# Side-chain swaps in a nanobody against type III pantothenate kinase

Target, type III pantothenate kinase: MDRMVKALCFDIGNTRIRYGLFGNDELMKKGEGVPDPELLKGVNYIAYTSVSSRNYEKVSRIFEQKRNVLHLSAAAQNILTINYTNPLTLGDDRVANALFLFFKFRNGLIIDAGTFITFDLVRKTTHYPLAIIPGIHLLKEIYKRGDNLKKLTPEIGKIPLPHSTGEAIASGLYSLLRGSFREILSLLSEAPDKIILTGGDAHILKDIISEAQVEEDATLWGIYFWLKNQISDFTL

Starting nanobody, numbered sequentially along its chain: QVQLVESGGGLVQVGGSLRLSCVVSGSRLSFYPMGWYRQAPGKRREMVADISYMSNTDYAGSVKGRFTISRDNAKKTSYLQMNNVKPEDTGVYYCRLYAKTDYWGQGTQVTVSS

Backbone model:
Amino acid sequence: MDRMVKALCFDIGNTRIRYGLFGNDELMKKGEGVPDPELLKGVNYIAYTSVSSRNYEKVSRIFEQKRNVLHLSAAAQNILTINYTNPLTLGDDRVANALFLFFKFRNGLIIDAGTFITFDLVRKTTHYPLAIIPGIHLLKEIYKRGDNLKKLTPEIGKIPLPHSTGEAIASGLYSLLRGSFREILSLLSEAPDKIILTGGDAHILKDIISEAQVEEDATLWGIYFWLKNQISDFTL
Amino acid sequence: QVQLVESGGGLVQVGGSLRLSCVVSGSRLSFYPMGWYRQAPGKRREMVADISYMSNTDYAGSVKGRFTISRDNAKKTSYLQMNNVKPEDTGVYYCRLYAKTDYWGQGTQVTVSS
């Protein structure tokens, strides 16, 4: 019987569990949370990243029932050299994002707009983890620490000469986000060929970093590409 | 072990066409990004084109619009279609696999004559 090999990949984050069903190098279905049991039928491999013990527990029973469950981490891959003194401190999701860059674009910069905004560069076969800055939600929440500021709903806007405290906050948030991006790029010896945005707030950040390309499923694809490396003819 | 074998080089007249092939042995690495480089006498080896597993391509400015890189993942093969060749395209063309260990083919000579 000529059956398609199916892989179910999980991105287990602090806020959400995302999953994707892959076959023949296509993302066939995706979703959030605990997948419908019907989706598990015919799945040959499960691969995951996790930065949350609590969210891992929501899907651990699925993993315990399958023979072929693989965990992507910095220690689990040897495709890229990680430019950290201790690579084991690098989050699973950043590893997956770098692998996505490598296999889809060969190199570039990926910006993951999650709880924190992370910047990761790939050149040749080296992963250069770059900046970590507060995410958009965290930046907006900090204004609640000011008695007069907590009444405002923070927005982000390119406003050169603000006329109110609300506009000053919006201008400041734009400058923090755009300015951080600009400075991070300026410190590189060579501009990246591609700038990729992913994560829950990618669409917001796209309005600020218009030169970037949105890849919503980058982390899931990174897990899938790693899994293919693990299940090649030489390992099965 | 991984081996890269180029073929299709030879003599071609200015304005003509030539197709190079590179077969990768070793299925584990056959989905890695691949590239074509060339080296003219007395010059450094330079990138000509590369292609990711998902067929995203990049080209040196000197060959853009004239050369096309492609891949057949089922055959573990990369192709370089060289059209409208010029004398400056003369050199040894090398296939590369972008892994932590550099994997290069033996090279295939391309000579453009008037």
């Amino acid at each position: 019987m000529d059956r398609m090999v199916k892989a179910l990949c999980f991105d287990i984050g602090n806020t959400r569990i995302r999953y994707g069903l892959f076959g023949n190098d296509e993302l066939m279905k995706k979703g959030e949370g605990v997948p419908d049991p019907e989706l598990l039928k015919g799945v040959n491999y499960i691969a995951y990243t996790s930065v949350s013990s609590r969210n891992y527990e929501k899907v651990s029973r699925i993993f315990e029932q399958k023979r072929n469950v693989l965990h992507l981490s910095a220690a689990a891959q040897n495709i890229l050299t990680i430019n950290y003194t201790n690579p084991l401190t690098l989050g699973d999701d950043r590893v997956a994002n770098a692998l996505f860059l490598f296999f889809k674009f060969r190199n570039g910069l990926i910006i993951d707009a999650g709880t924190f905004i992370t910047f990761d560069l790939v050149r040749k076969t080296t992963h250069y983890p770059l900046a970590i800055i507060p995410g958009i939600h965290l930046l907006k929440e900090i204004y609640k620490r000011g008695d007069n500021l907590k009444k405002l709903t923070p927005e982000i806007g390119k406003i050169p000469l603000p006329h109110s405290t609300g506009e000053a906050i919006a201008s400041g948030l734009y400058s923090l986000l755009r300015g951080s991006f600009r400075e991070i790029l300026s410190l590189l010896s060579e501009a990246p060929d591609k700038i990729i945005l992913t994560g829950g707030d990618a669409h917001i950040l796209k309005d600020i970093i218009s030169e970037a390309q949105v890849e919503e499923d980058a982390t899931l694809w990174g897990i899938y590409f790693w899994l293919k490396n693990q299940i090649s003819d030489f390992t099965l | 072990q991984v081996q890269l074998v180029e073929s299709g080089g030879g003599l071609v007249q200015v304005g003509g066409s030539l197709r190079l092939s590179c077969v990768v042995s070793g299925s584990r690495l056959s989905f890695y990004p691949m590239g074509w480089y060339r080296q003219a006498p007395g010059k450094r080896r330079e990138m000509v084109a590369d292609i990711s597993y998902m067929s995203n391509t990049d080209y040196a400015g000197s060959v853009k619009g004239r050369f096309t890189i492609s891949r057949d993942n089922a055959k573990k093969t990369s192709y370089l279609q060289m059209n409208n060749v010029k004398p400056e395209d003369t050199g040894v063309y090398y296939c590369r696999l972008y892994a932590k260990t550099d994997y290069w083919g033996q090279g295939t000579q391309v000579t453009v004559s008037s």

All structures and effects on binding were computed predictions, plausible but not measured.

## Ser27Tyr

Introducing Ser27Tyr into the binder lowered its predicted affinity for the target. In CDR1, Ser27 had hydrogen-bonded to target Asp233, whereas the tyrosine rested against target Ser232. That contact apparently did not repay the lost bond, even with a new backbone hydrogen bond between binder Asn56 and target Arg106. The starting nanobody remained the template, meaning the best design so far.

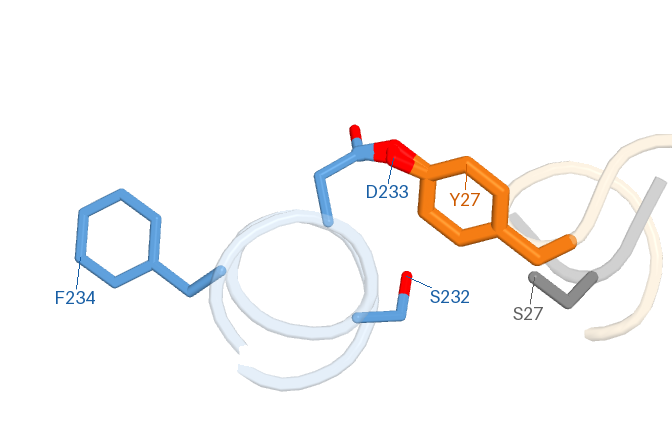
Ser27Tyr, with the old side chain in gray, the new one in orange and target Ser232, Asp233 and Phe234 in blue. Dashes in these pictures mark polar contacts in a single prediction; some don't hold up in repeat predictions, and the text doesn't count them.

## Tyr98Glu + Asp102Arg

The Tyr98Glu + Asp102Arg design looked like an improvement in predicted binding. In CDR3, Tyr98 had simply leaned on target Arg106, and glutamate kept that contact while adding a salt bridge. Binder Lys100 also gained a hydrogen bond to target Asn78 and contact with Thr125. Binder position 102 had no stable target partner with either residue. Charge pairing was thus a likely explanation, although this design alone could not separate the swaps. Both entered the template.

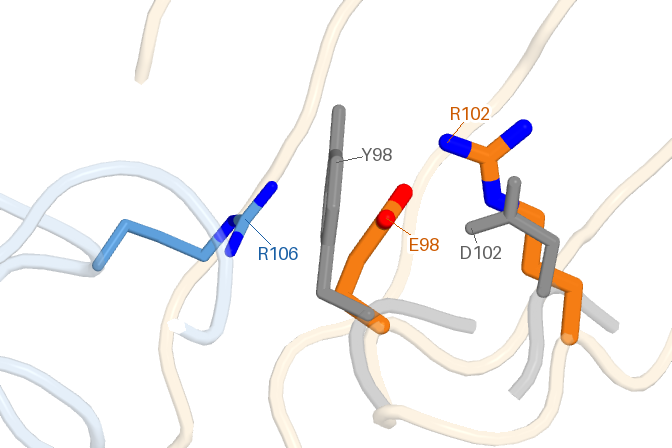
Tyr98Glu + Asp102Arg, shown with target Arg106.

## Glu98Tyr

In terms of predicted binding, Glu98Tyr was a step backward from the template. The restored tyrosine still touched target Arg106 but could not form the salt bridge, and binder Lys100 lost its contacts with target Asn78 and Thr125. Because binder Arg102 stayed in place, this reversal isolated the benefit of glutamate, probably its charge. Glu98 was retained.

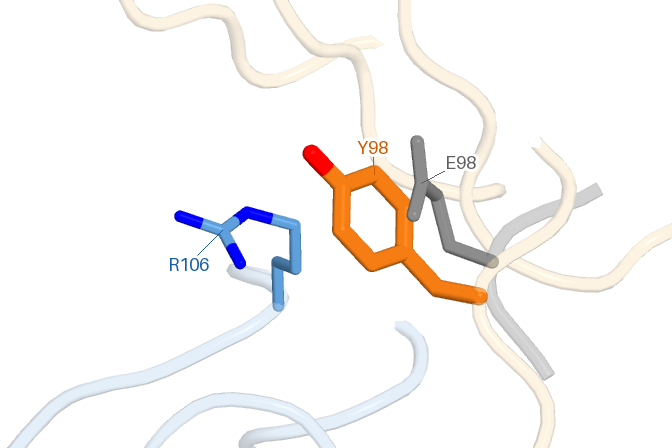
Glu98Tyr beside target Arg106.

## Leu29Tyr + Ser52Thr

Leu29Tyr + Ser52Thr could be thought of as an upgrade to modelled binding. In CDR2, Thr52 preserved serine's hydrogen bond to the backbone of target Lys104 and extended its packing to Phe103, Phe105 and Arg106, plausibly through its extra methyl group. In CDR1, Leu29 had only grazed target Asn229, and Tyr29 made no lasting contact.

Elsewhere, binder Arg28 gained a salt bridge to target Asp233, while binder Tyr53 lost hydrogen bonds to target Phe103 and Lys228, and binder Arg96 came near the like-charged target Arg106. Neither swap could be credited alone, and both were carried forward.

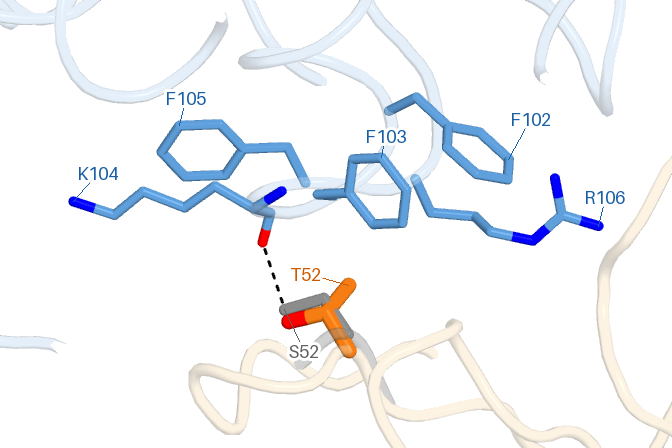
Ser52Thr against the target stretch from Phe102 to Arg106.

## Thr52Ser + Asn56Asp

Carrying Thr52Ser + Asn56Asp, the binder was essentially unchanged in predicted binding relative to the template. Ser52 kept the hydrogen bond to target Lys104 but no longer packed against Phe103 or Phe105. Asp56, also in CDR2, stayed on target Phe105 and formed salt bridges with Arg106 and Lys194, while binder Glu98 lost its own bridge to that arginine. The gains and losses may have cancelled, with one acid replacing another at Arg106. Neither swap was kept.

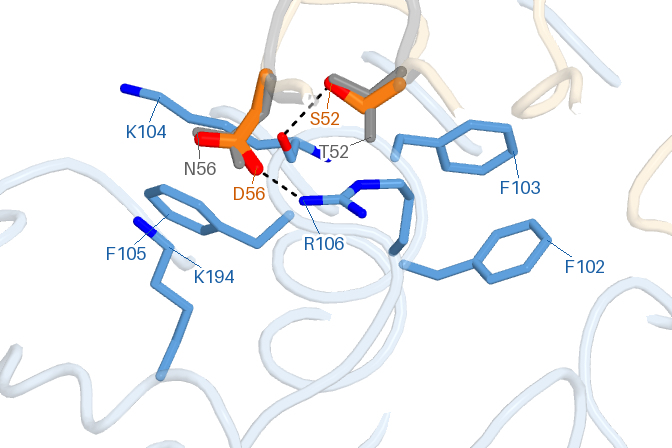
Thr52Ser + Asn56Asp with target Phe102 to Arg106 and Lys194.

## Thr52Tyr + Ala99Leu

Introducing Thr52Tyr + Ala99Leu sharply lowered the binder's predicted affinity. The complex could not be modelled reliably, so the new contacts were unknown. Thr52 had fitted closely against target residues 103 to 106, while Ala99 in CDR3 had only brushed target Thr125. An aromatic ring may have been too bulky at position 52, but the leucine could also have contributed. The template stood.

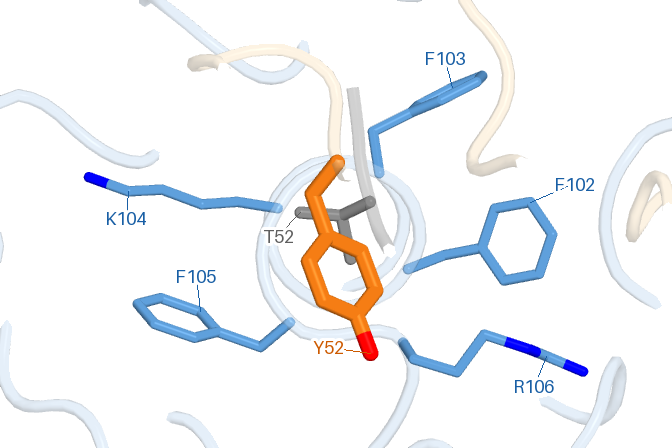
Thr52Tyr with target residues Phe102 to Arg106.

## Tyr53Leu + Arg96Lys

The Tyr53Leu + Arg96Lys design looked like a large step backward in computed binding. In CDR2, Tyr53 had packed against target Asp25 and Phe225 and hydrogen-bonded to the aspartate, whereas leucine retained only Phe225. In CDR3, Lys96 avoided the charge conflict with target Arg106 but found no steady partner. Binder Lys100 also lost its hydrogen bond to target Asn78. Losing the ring's reach was a plausible cause, though not an isolated one, and both swaps were dropped.

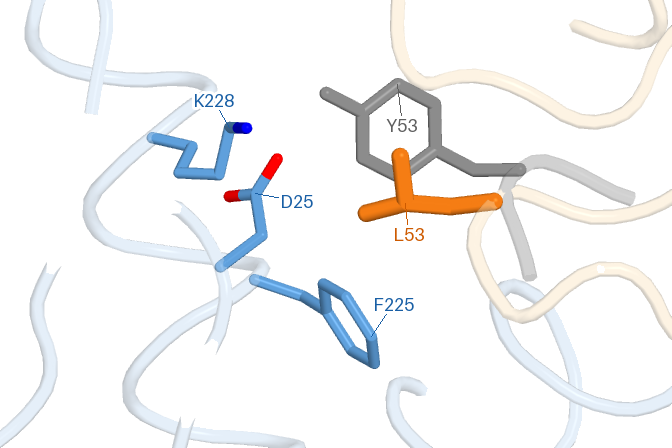
Tyr53Leu among target Asp25, Phe225 and Lys228.

## Tyr53Phe

In terms of predicted binding, Tyr53Phe was neither a gain nor a loss relative to the template. Phenylalanine gave up the hydrogen bond to target Asp25 but still lay against Asp25 and Phe225, and binder Met54 picked up target Trp221. The hydroxyl therefore seemed dispensable when the ring was present. The template kept Tyr53.

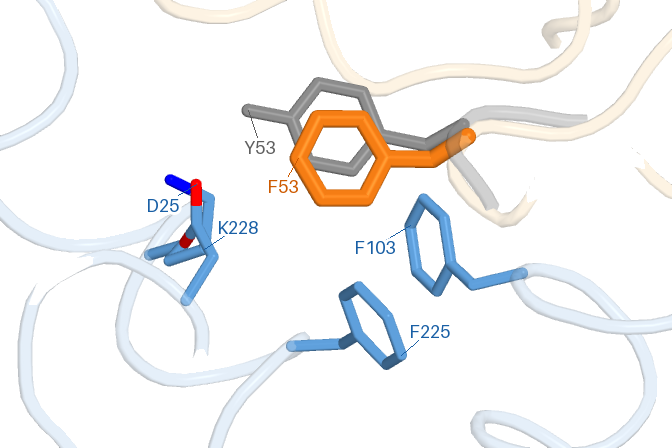
Tyr53Phe among target Asp25, Phe103, Phe225 and Lys228.

## Ser27Tyr + Tyr32Ile

Ser27Tyr + Tyr32Ile amounted to a severe downgrade in predicted binding. No dependable bound arrangement emerged for these two CDR1 swaps. In the template, Ser27 only skimmed target Ser232 and Leu236, but binder Tyr32 nestled against target Ile79, Phe102 and Phe103 and hydrogen-bonded to Asn229. A shorter, branched isoleucine may have covered that patch poorly. However, Ser27Tyr had been unfavorable on an earlier template and could have shared the blame. Neither was adopted.

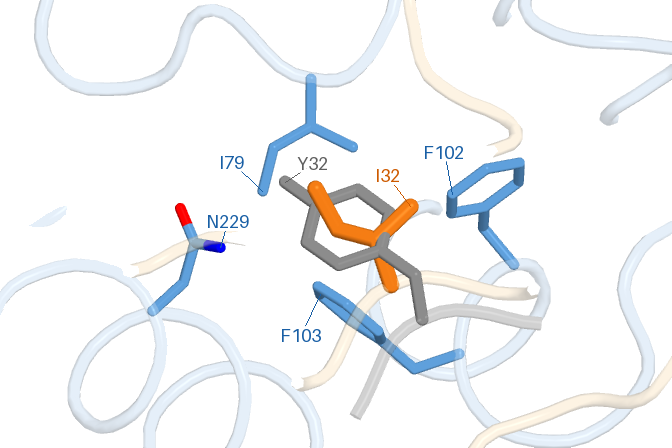
Tyr32Ile with target Ile79, Phe102, Phe103 and Asn229.

## Tyr32Arg

Carrying Tyr32Arg, the binder was greatly impaired in expected binding compared with the template. Arginine still hydrogen-bonded to target Asn229 but lost the packing against Ile79, Phe102 and Phe103. Neighboring contacts shifted too, with binder Ser30 reaching target Lys228 and Asn229 as binder Phe31 left Asn229. This single swap suggested that the hydrophobic patch needed a broad nonpolar surface, which a flexible, charged side chain supplied poorly. Tyr32 stayed.

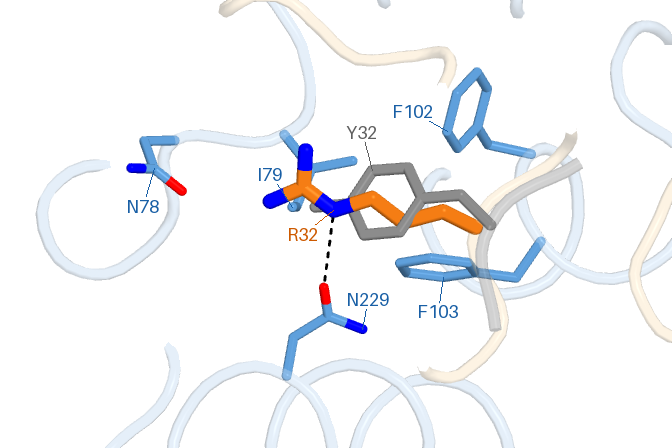
Tyr32Arg with target Asn78, Ile79, Phe102, Phe103 and Asn229.

## Phe31Gly + Lys100Tyr

Introducing Phe31Gly + Lys100Tyr greatly lowered the modelled affinity. The binder's placement was too uncertain to assign new contacts. In the template, Phe31 of CDR1 lay against target Phe103, Lys228 and Asn229, while Lys100 of CDR3 hydrogen-bonded to target Asn78 and ran alongside Ile79, Leu80 and Thr125. Glycine removed a whole packing surface and may have loosened the loop, and a rigid ring may not have fitted where the slender lysine did. Either swap could have caused the decline, and both were discarded.

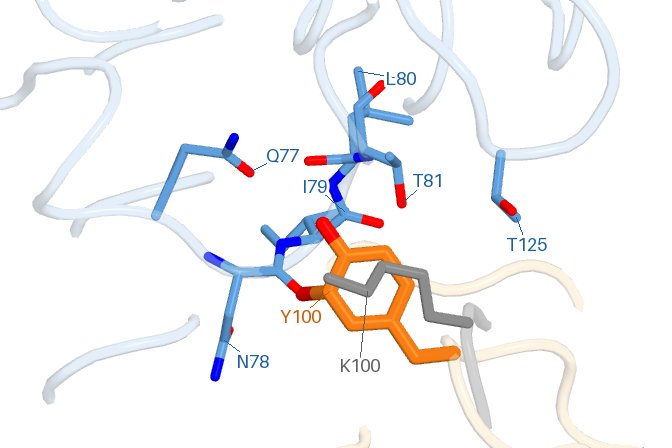
Lys100Tyr with target Gln77 to Thr81 and Thr125.

## Thr52Ala + Asp58Ile

The Thr52Ala + Asp58Ile design looked like a step backward in predicted binding. Alanine could not make threonine's hydrogen bond to the backbone of target Lys104 and had only glancing contact with target residues 103 to 106. Ile58, also in CDR2, removed a negative charge near target Asp193 and leaned on Arg106, while binder Tyr53 regained hydrogen bonds to target Phe103 and Lys228. The loss at position 52 may have outweighed these apparent gains, although the swaps were not tested separately. The template was unchanged.

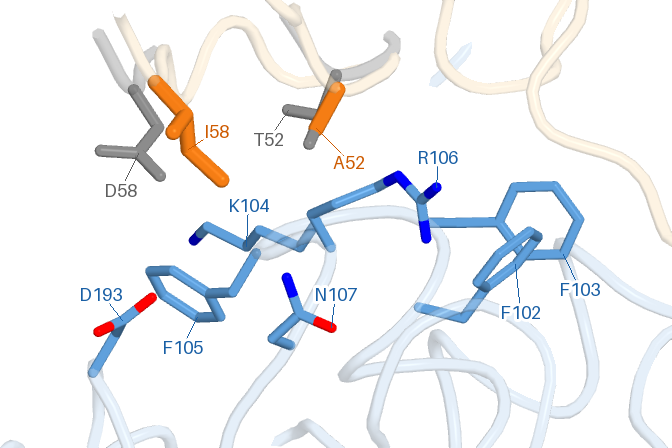
Thr52Ala + Asp58Ile with target Phe102 to Asn107 and Asp193.

## Arg102Asp

In terms of computed binding, Arg102Asp was an improvement over the template. The swap restored the starting residue in CDR3, and neither side chain engaged the target consistently. Elsewhere, binder Asp50, Tyr53 and Met54 gained packing against target Arg106, Lys228 and Trp221, respectively, while binder Glu98 and Lys100 lost packing against target Arg106 and Thr125. These scattered shifts did not clearly explain the result. Asp102 entered the template.

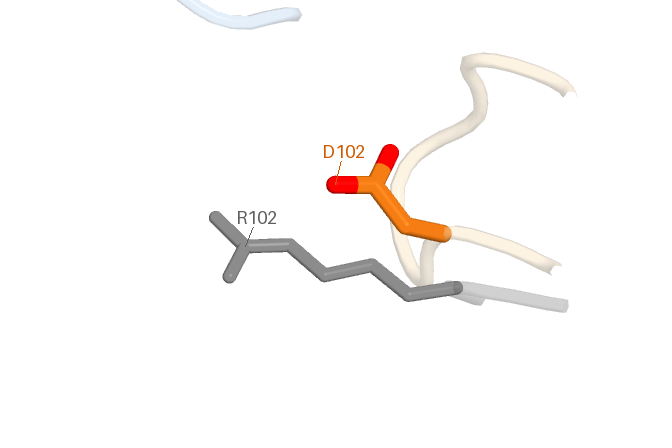
Arg102Asp, with no target residue near enough to be drawn.

## Tyr32Phe

Tyr32Phe could be regarded as a neutral swap for predicted binding. Phenylalanine covered target Ile79, Phe102 and Phe103 as tyrosine had, and gave up only the hydrogen bond to target Asn229. Arginine at this position had kept the bond, lost the packing and fared far worse. Together, the two single swaps pointed to the aromatic ring as the important feature. The template retained Tyr32.

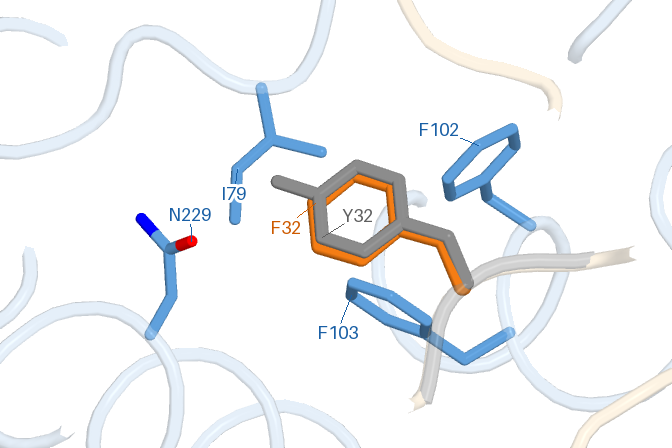
Tyr32Phe with target Ile79, Phe102, Phe103 and Asn229.

## Asp50Tyr + Tyr53Val

Carrying Asp50Tyr + Tyr53Val, the binder was impaired in expected binding relative to the template. In CDR2, Tyr50 still touched target Arg106 but lacked aspartate's salt bridge. Val53 kept contact with target Phe225 and gained packing and a backbone hydrogen bond with Phe103, yet no longer reached Asp25 or Lys228. Binder Pro33 and Thr52 also lost their packing against target Arg106. The missing charge, the missing ring or both may have been responsible, and neither swap was kept.

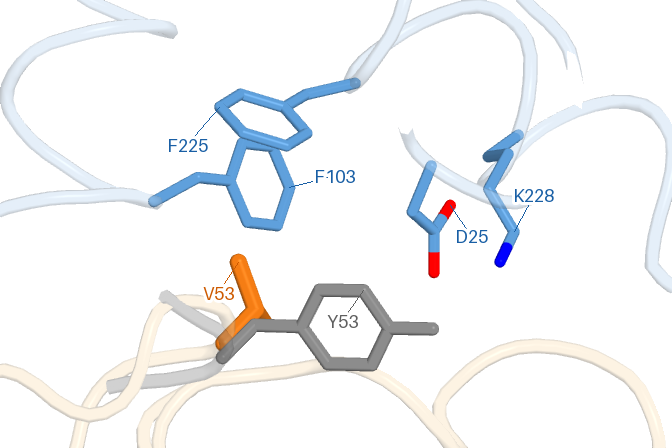
Tyr53Val among target Asp25, Phe103, Phe225 and Lys228.

## Leu29Tyr + Ser52Thr + Tyr98Glu

The best design overall was the template obtained with Arg102Asp, which differed from the start by Leu29Tyr + Ser52Thr + Tyr98Glu. Its predicted binding was far better than that of the starting nanobody, and its interface was modelled with confidence.

Final nanobody: QVQLVESGGGLVQVGGSLRLSCVVSGSRYSFYPMGWYRQAPGKRREMVADITYMSNTDYAGSVKGRFTISRDNAKKTSYLQMNNVKPEDTGVYYCRLEAKTDYWGQGTQVTVSS

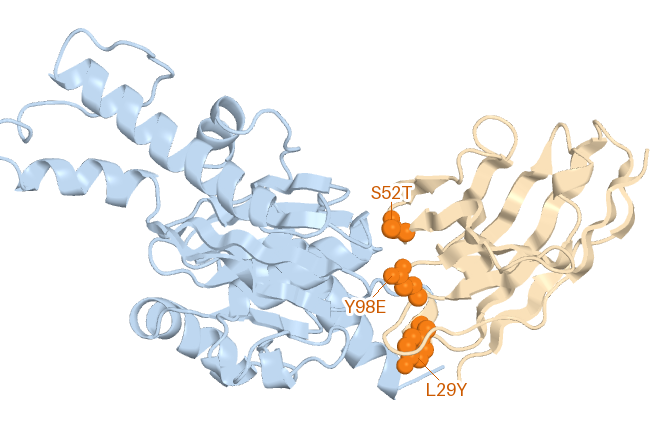
The whole final complex, with the target in pale blue, the binder in pale orange and the side chains that differ from the start as orange spheres.

The predictions favored a binder that combined aromatic packing with negative charge around target Arg106. Glutamate outperformed tyrosine at binder position 98, and binder Asp50 supplied a second salt bridge to the same arginine. Binder position 32 called for an aromatic ring over target Ile79, Phe102 and Phe103, and position 53 appeared to need another against target Asp25 and Phe225. Tyrosine and phenylalanine served about equally at both. Position 52 seemed best suited to a small hydroxyl-bearing residue, such as threonine, that could bond to the backbone of target Lys104. Binder Phe31 and Lys100 were worth keeping, although they were only changed together, and aspartate was preferred to arginine at binder position 102 despite having no steady partner.

The predictions disfavored arginine at binder position 32 and tyrosine at 27 or 98. On the weaker evidence of paired swaps, they also argued against aliphatic residues at 32 or 53, tyrosine or alanine at 52, and removal of the acid at 50.